Nanobody designs against PurQ: worked problems

A tryptophan stands out at this site. It sits in a loop of phosphoribosylformylglycinamidine synthase subunit PurQ, a bacterial enzyme subunit of purine synthesis, and the nanobody's second binding loop (CDR2) lies against it. Every structure and every outcome below comes from computer modelling; nothing has been measured in a laboratory.

Target sequence, PurQ: MSQPRALVLRAAGTNCERETAWTLEQAGAEAEILHVNELLGDPDRLLLFHLLAIPGGFSYGDDLGSGVVFANQLRTRLKTQIEKFIESGKLMLGICNGFQVLLRAGLLTGRDVFDDPPRATLAWNMSGRYEDRWVDLRIVSEKTPFVSGRKVVSYPVAHAEGRFVAPDDVLDELEQDQQVVFQYVDAGGRPTQDYPANPNGASRAIAGICSKTGQVLGLMPHPERNIRPFHHPEWTRKRDLPAEASAKAGDGFELFQNAVRRAGQLVS
Starting nanobody: QVQLVESGGGLVQAGGSLRLSCAASGFTDPILTMAWYRQAPGKEREWVAAINVENGNTKYADSVKGRFTISRDNAKNTVYLQMNSLKPEDTAVYYCYVKTYGDYWGQGTQVTVSA

Residues are numbered sequentially along each chain, not by an antibody scheme. The tryptophan is target Trp124. Around it lie two target arginines, Arg104 and Arg163, and a mostly nonpolar patch running from Pro117 to Ala120 and from Val165 to Pro167. In the starting model, CDR2 covers Trp124 and reaches Arg163, while CDR3 meets Arg104 and the nonpolar patch. In each problem, "the parent" is the best design so far, and each change is made to it.

1. Problem: The change is Glu54 to Phe, in CDR2. Glu54 forms a salt bridge with target Arg163. After this change, how well does the binder bind? Solution: Probably about as well as before, so the parent stays. Phe54 makes only slight contact with Arg163, and Tyr101 loses its packing on target Ala120. The likely inference is that the salt bridge adds little net binding here, since losing it costs nothing visible.

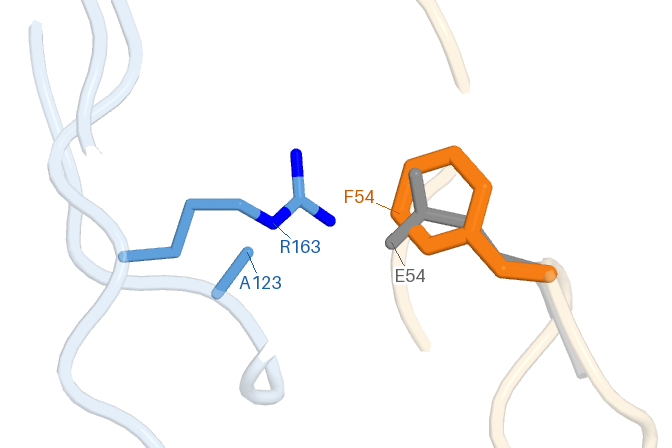
Close-up of Glu54 to Phe near target Ala123 and Arg163, with the old side chain gray, the new one orange and the target blue. Here and below, any dashes link polar atoms that lie close in one sampled model; the text counts only contacts that most of the models share.

2. Problem: Three changes come together: Pro30 to Gly in CDR1, and Glu54 to Ile and Asn57 to Ala in CDR2. Pro30 has no steady contact, Glu54 pairs with target Arg163, and Asn57 lightly touches target Trp124 and Gly128. Characterise their effect on binding. Solution: Unfavourable: binding is predicted to suffer, and the parent stays. Ile54 holds nothing steadily, whereas Ala57 packs against Trp124. Ile cannot pair with a positive charge, which may contribute, but the three effects cannot be separated.

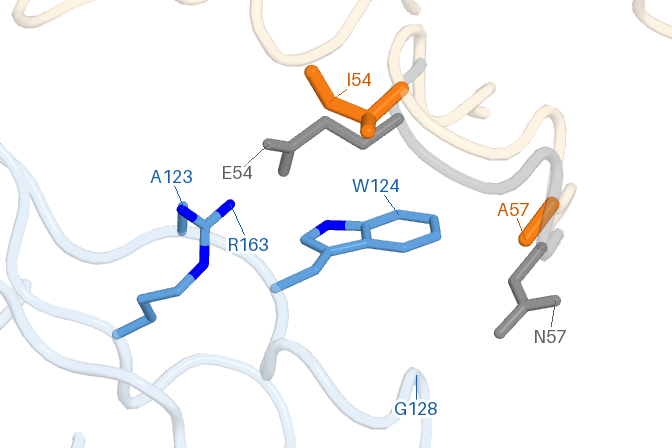
Close-up of Asn57 to Ala and Glu54 to Ile near target Ala123, Trp124, Gly128 and Arg163.

3. Problem: The change is Asn52 to Ser, in CDR2. Asn52 packs against target Trp124. Does the change give better affinity than the parent has? Solution: Yes, better predicted affinity, and this design becomes the parent. Ser52 still packs against Trp124, and Tyr37 of the framework now packs on target Leu64. A plausible reason is that the smaller side chain lets the surfaces settle more closely.

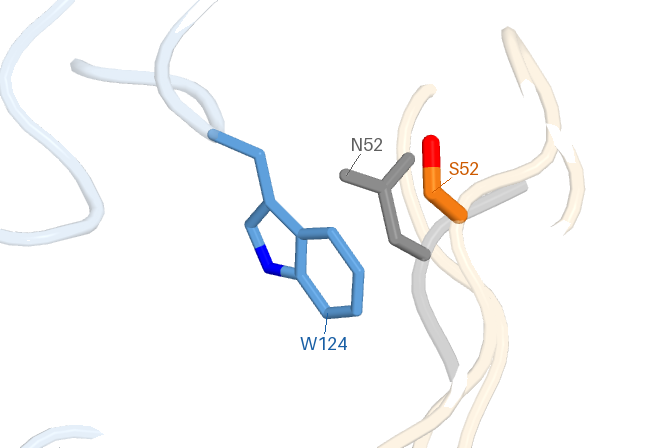
Close-up of Asn52 to Ser beside target Trp124.

4. Problem: Two changes are made: Asn57 to Arg in CDR2 and Tyr97 to Glu in CDR3. Asn57 packs against target Trp124; Tyr97 only grazes target Leu64 and Arg104. What affinity change is expected? Solution: None to speak of, so the parent stays. Arg57 packs on Trp124 and Gly128, and Thr33 joins it on Trp124, but Glu97 finds no steady partner and Tyr37 leaves Leu64. Gains and losses may simply cancel.

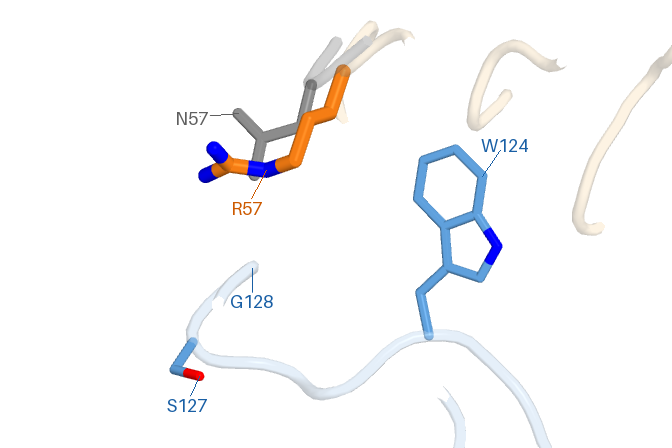
Close-up of Asn57 to Arg near target Trp124, Ser127 and Gly128.

5. Problem: The changes are Lys59 to Trp in CDR2 and Tyr101 to Ile in CDR3. Lys59 packs on target Tyr60 and Trp124. Tyr101 covers target Arg119, Ala120, Val165, Ala166 and Pro167. How well does this binder bind? Solution: Probably less well than before; the parent stays. Trp59 keeps Trp124 but loses Tyr60, while Ser52 and Asn57 come away from Trp124. Ile101 reaches only Arg119 and Ala120. The shorter Ile probably covers too little of the patch, though Trp59 may share the blame.

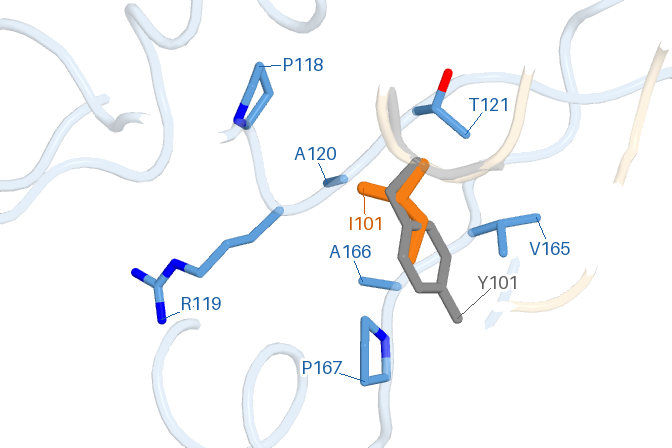
Close-up of Tyr101 to Ile near target Pro118, Arg119, Ala120, Thr121, Val165, Ala166 and Pro167.

6. Problem: Three changes are made: Glu54 to Tyr and Asn57 to Leu in CDR2, and Asp103 to Ser in CDR3. Glu54 pairs with target Arg163, Asn57 packs on target Trp124, and Asp103 forms a salt bridge with target Arg104. Characterise the effect. Solution: Strongly unfavourable: predicted binding falls a long way, and the parent stays. The model cannot place any of the three new side chains reliably, so contacts offer no explanation. Two acidic partners for target arginines are gone, which may matter, but no single change can be blamed.

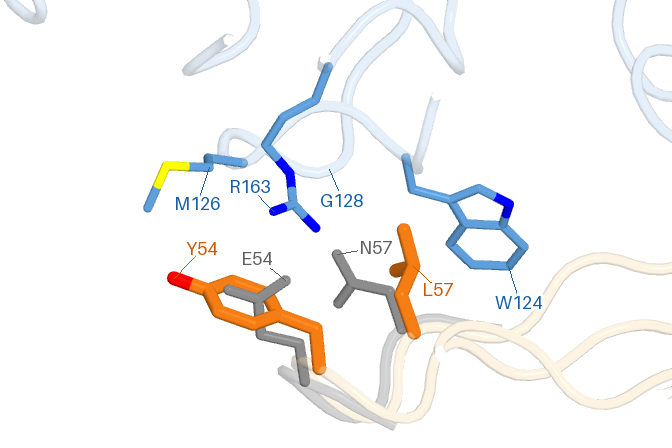
Close-up of Asn57 to Leu and Glu54 to Tyr near target Trp124, Met126, Gly128 and Arg163.

7. Problem: The changes are Thr58 to Arg in CDR2 and Asp103 to Asn in CDR3. Thr58 lightly touches target Trp124; Asp103 forms the salt bridge with target Arg104. Is affinity better than the parent's? Solution: No, poorer predicted affinity, and the parent stays. Arg58 still makes only light contact with Trp124. Asn103 hydrogen-bonds to Arg104, including its backbone. Elsewhere, Tyr37 packs on target Val68 and Glu44 hydrogen-bonds to target Asn37. These gains evidently do not compensate; one likely cost is that neutral Asn lacks the charge to pair with Arg104.

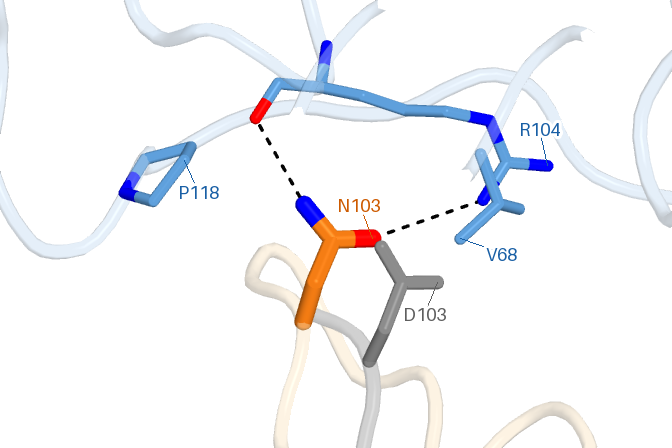
Close-up of Asp103 to Asn near target Val68, Arg104 and Pro118.

8. Problem: Both acids change to their neutral relatives or near relatives: Glu54 to Gln and Asp103 to Gln. They pair with target Arg163 and Arg104 respectively. What affinity change is expected? Solution: A decrease, so the parent stays. Gln54 scarcely meets Arg163, while Gln103 keeps a hydrogen bond to Arg104. Losing two opposite-charge pairings is the likely cause, though the share of each is unknown.

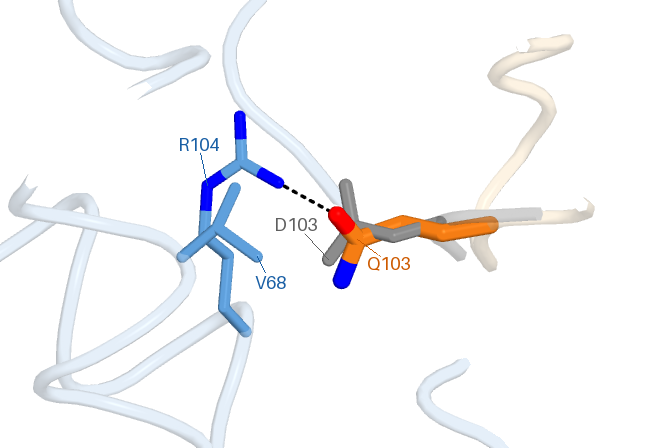
Close-up of Asp103 to Gln near target Val68 and Arg104.

9. Problem: The changes are Ser52 to Asp in CDR2 and Lys99 to Arg in CDR3. Ser52 packs on target Trp124. Lys99 packs on target Thr121 and hydrogen-bonds to the backbone of target Leu122, but its positive charge lies close to that of target Arg104. How well does this binder bind? Solution: Probably less well than before; the parent stays. Asp52 still packs on Trp124. Arg99 keeps the Leu122 bond, adds one to Thr121 and forms a salt bridge with target Glu161. The contacts alone do not explain the loss, though the like charges near Arg104 remain.

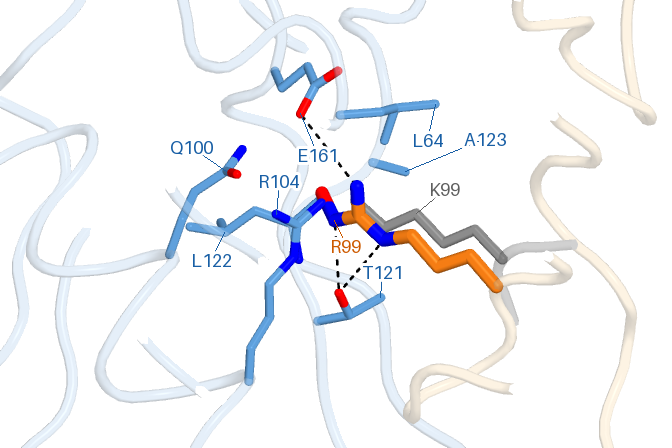
Close-up of Lys99 to Arg near target Leu64, Gln100, Arg104, Thr121, Leu122, Ala123 and Glu161.

10. Problem: A single change, Asp103 to Arg, replaces the CDR3 acid that pairs with target Arg104. Characterise its effect. Solution: Strongly unfavourable: predicted binding drops sharply, and the parent stays. The model gives Arg103 no dependable position. The likely reason is charge: a positive side chain replaces a negative one beside a positive target residue.

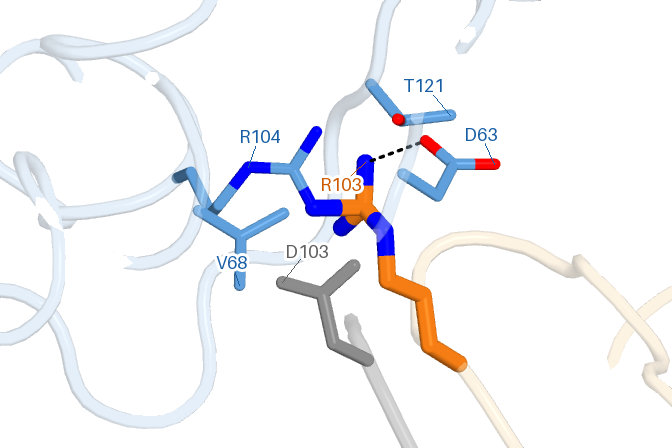
Close-up of Asp103 to Arg near target Asp63, Val68, Arg104 and Thr121.

11. Problem: The changes are Tyr97 to Met and Lys99 to Trp, both in CDR3. Tyr97 grazes target Leu64 and Arg104. Lys99 packs on Thr121, bonds to the Leu122 backbone and sits near Arg104's like charge. Is affinity better than the parent's? Solution: No, poorer predicted affinity; the parent stays. Met97 holds nothing steadily. Trp99 packs on target Leu64, Gln100, Arg104 and Thr121 and hydrogen-bonds to Thr121, but the Leu122 bond is gone. That lost bond may count, as may Trp's bulk, and Met97 could also contribute.

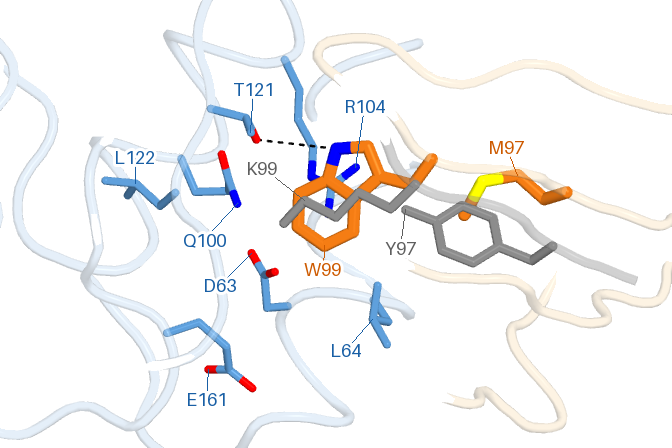
Close-up of Lys99 to Trp and Tyr97 to Met near target Asp63, Leu64, Gln100, Arg104, Thr121, Leu122 and Glu161.

12. Problem: The only change is Tyr101 to Pro, in CDR3. Tyr101 packs across target Arg119, Ala120, Val165, Ala166 and Pro167. What affinity change is expected? Solution: A decrease, so the parent stays. Pro101 keeps Arg119, Ala120 and Pro167 but loses Val165 and Ala166, although Leu32 now packs on Val165. The smaller, non-aromatic side chain probably covers the patch less well.

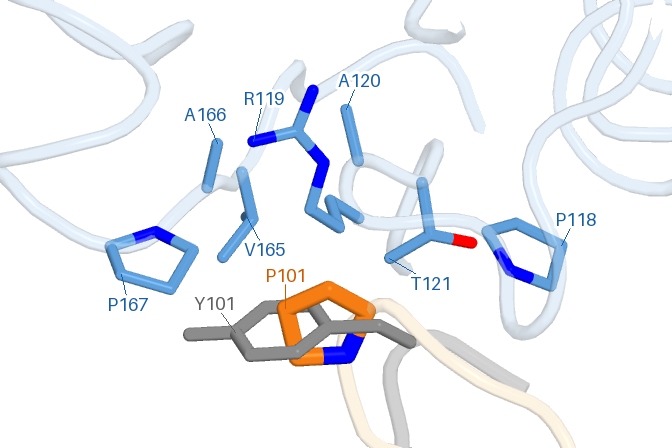
Close-up of Tyr101 to Pro near target Pro118, Arg119, Ala120, Thr121, Val165, Ala166 and Pro167.

13. Problem: The changes are Ser52 to Asn in CDR2, restoring the starting residue, and Lys99 to Met in CDR3. Ser52 packs on target Trp124; Lys99 contacts Thr121 and the Leu122 backbone near Arg104. How well does this binder bind? Solution: Probably less well than before; the parent stays. Asn52 packs on Trp124, and Lys59 gains a salt bridge with target Glu161. Met99 makes only light contacts with Arg104, Thr121 and Leu122. Met removes the like charge but cannot replace the hydrogen bond, a likely part of the loss alongside the return of Asn52.

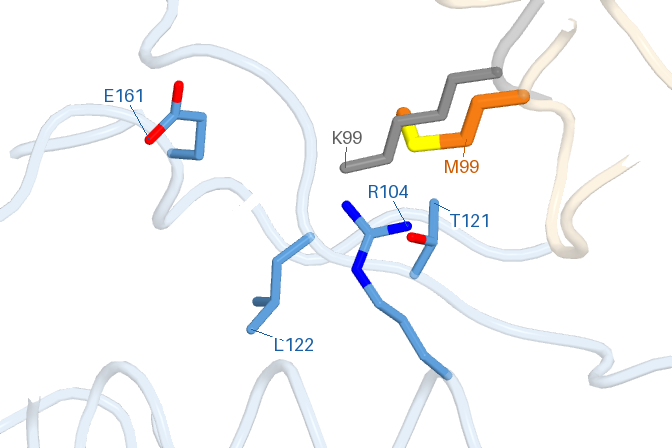
Close-up of Lys99 to Met near target Arg104, Thr121, Leu122 and Glu161.

14. Problem: The changes are Asn55 to Ile and Asn57 to Ala, both in CDR2. Asn55 lightly touches target Met126; Asn57 packs on target Trp124. Characterise the effect. Solution: Favourable: binding is predicted to improve, and this design becomes the parent. Ile55 packs on Trp124 and Met126, Ala57 stays on Trp124, and Thr33 hydrogen-bonds to Trp124. Nonpolar Ile probably suits these two nonpolar neighbours, but the pair was made together and the credit cannot be divided.

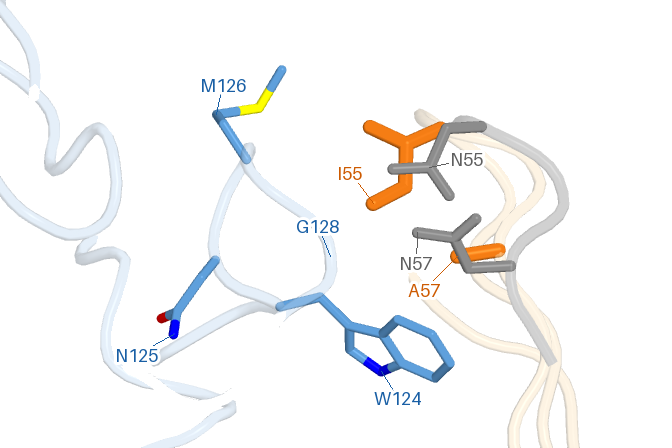
Close-up of Asn55 to Ile and Asn57 to Ala near target Trp124, Asn125, Met126 and Gly128.

15. Problem: The only change is Lys59 to Arg, in CDR2. Lys59 packs on target Trp124. Is affinity better than the parent's? Solution: No, about equal predicted affinity, so the parent stays. Arg59 packs on Trp124 and hydrogen-bonds to the backbone of target Ala160. Trp47 gains packing on target Gly61, but Thr33 loses its bond to Trp124. Both side chains are long and positive, which fits the small effect.

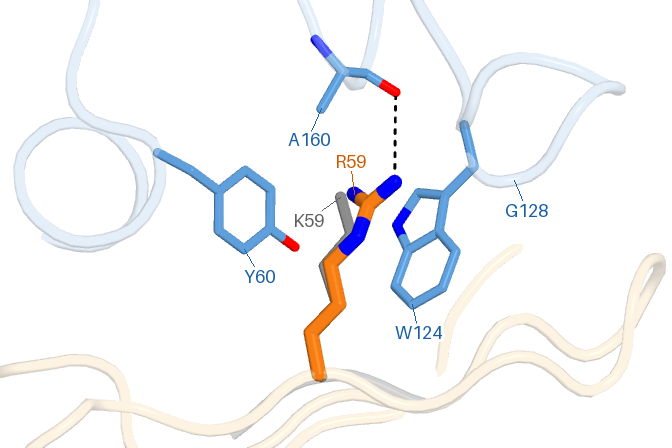
Close-up of Lys59 to Arg near target Tyr60, Trp124, Gly128 and Ala160.

16. Problem: The changes are Ile51 to His in CDR2 and Tyr101 to Asn in CDR3. Ile51 lightly touches target Trp124; Tyr101 packs on Arg119, Ala120, Thr121, Val165, Ala166 and Pro167. What affinity change is expected? Solution: A large decrease, and the parent stays. His51 has no steady contact, and Asn101 keeps only Arg119. Trp47 packs on Gly61, while Thr33 loses its bond to Trp124. Small, polar Asn probably leaves the nonpolar patch uncovered, though His51 may add to the damage.

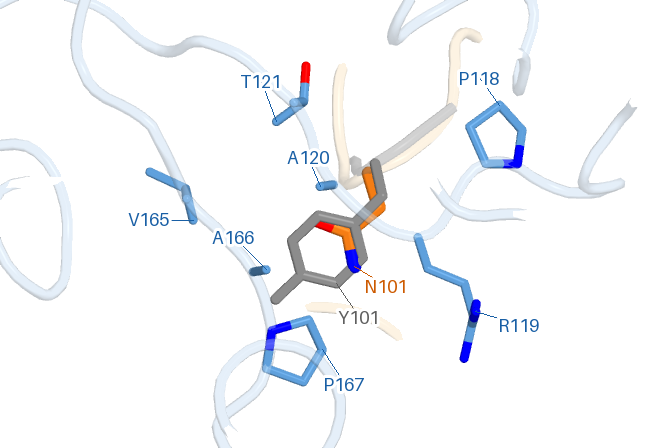
Close-up of Tyr101 to Asn near target Pro118, Arg119, Ala120, Thr121, Val165, Ala166 and Pro167.

17. Problem: Three changes are made: Lys59 to Arg in CDR2, and Lys99 to Gln and Gly102 to Thr in CDR3. Lys59 packs on target Trp124. Lys99 contacts Thr121 and the Leu122 backbone near Arg104's like charge. Gly102 grazes target Pro118. How well does this binder bind? Solution: Probably better than before, so this design becomes the parent. Arg59 stays on Trp124. Gln99 keeps the Leu122 bond and adds one to Thr121, without a charge facing Arg104. Thr102 packs on Pro117 and Pro118. Some contacts go: Thr33 and Tyr37 each lose a hydrogen bond, and Ile55 leaves Trp124. Arg59 alone was about neutral, so the gain more likely comes from Gln99, Thr102 or the combination.

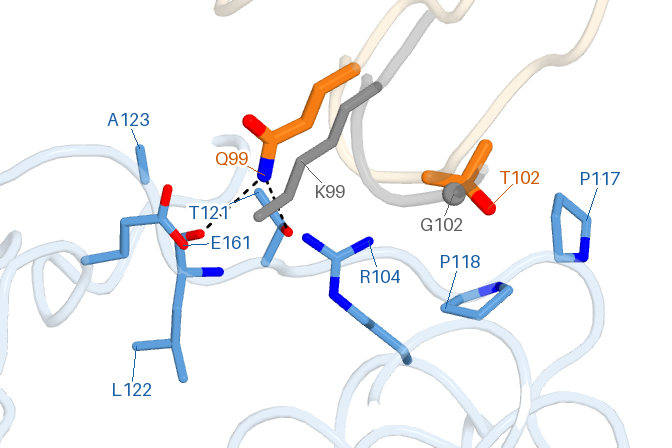
Close-up of Lys99 to Gln and Gly102 to Thr near target Arg104, Pro117, Pro118, Thr121, Leu122, Ala123 and Glu161.

This last parent is the overall best, and it is predicted to bind far better than the starting design. It carries Ser52, Ile55, Ala57, Arg59, Gln99 and Thr102.

Final design: QVQLVESGGGLVQAGGSLRLSCAASGFTDPILTMAWYRQAPGKEREWVAAISVEIGATRYADSVKGRFTISRDNAKNTVYLQMNSLKPEDTAVYYCYVQTYTDYWGQGTQVTVSA

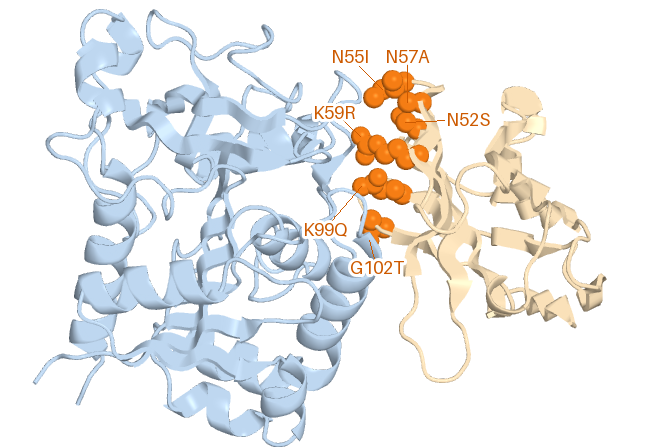
The whole final complex, with the target pale blue, the binder pale orange and the side chains that differ from the start as orange spheres.

What this target wants from a binder

The predictions favor a CDR2 that fits closely around target Trp124. Position 52 does best with small Ser; Asn is weaker, and Asp appeared only in a losing pair. Ile55 beside Met126 and a small Ala57 work together, though their separate worth is untested. Position 59 accepts Lys or Arg.

In CDR3, position 101 needs a broad aromatic side chain over the nonpolar patch: Pro alone loses binding, and Ile and Asn appear only in weaker designs. Position 99 seems to want a neutral, polar side chain that can reach Thr121 and the Leu122 backbone, as Gln does. Arg, Trp and Met all came in losing combinations. Thr102 may help by covering the two prolines.

Keep Asp103 beside Arg104, and above all avoid a positive charge there. That salt bridge is not among the confident contacts of the final model, yet no replacement tried at 103 was predicted to help. Glu54 is less clear-cut: Phe was tolerated, while Ile, Tyr and Gln lost ground only alongside other changes.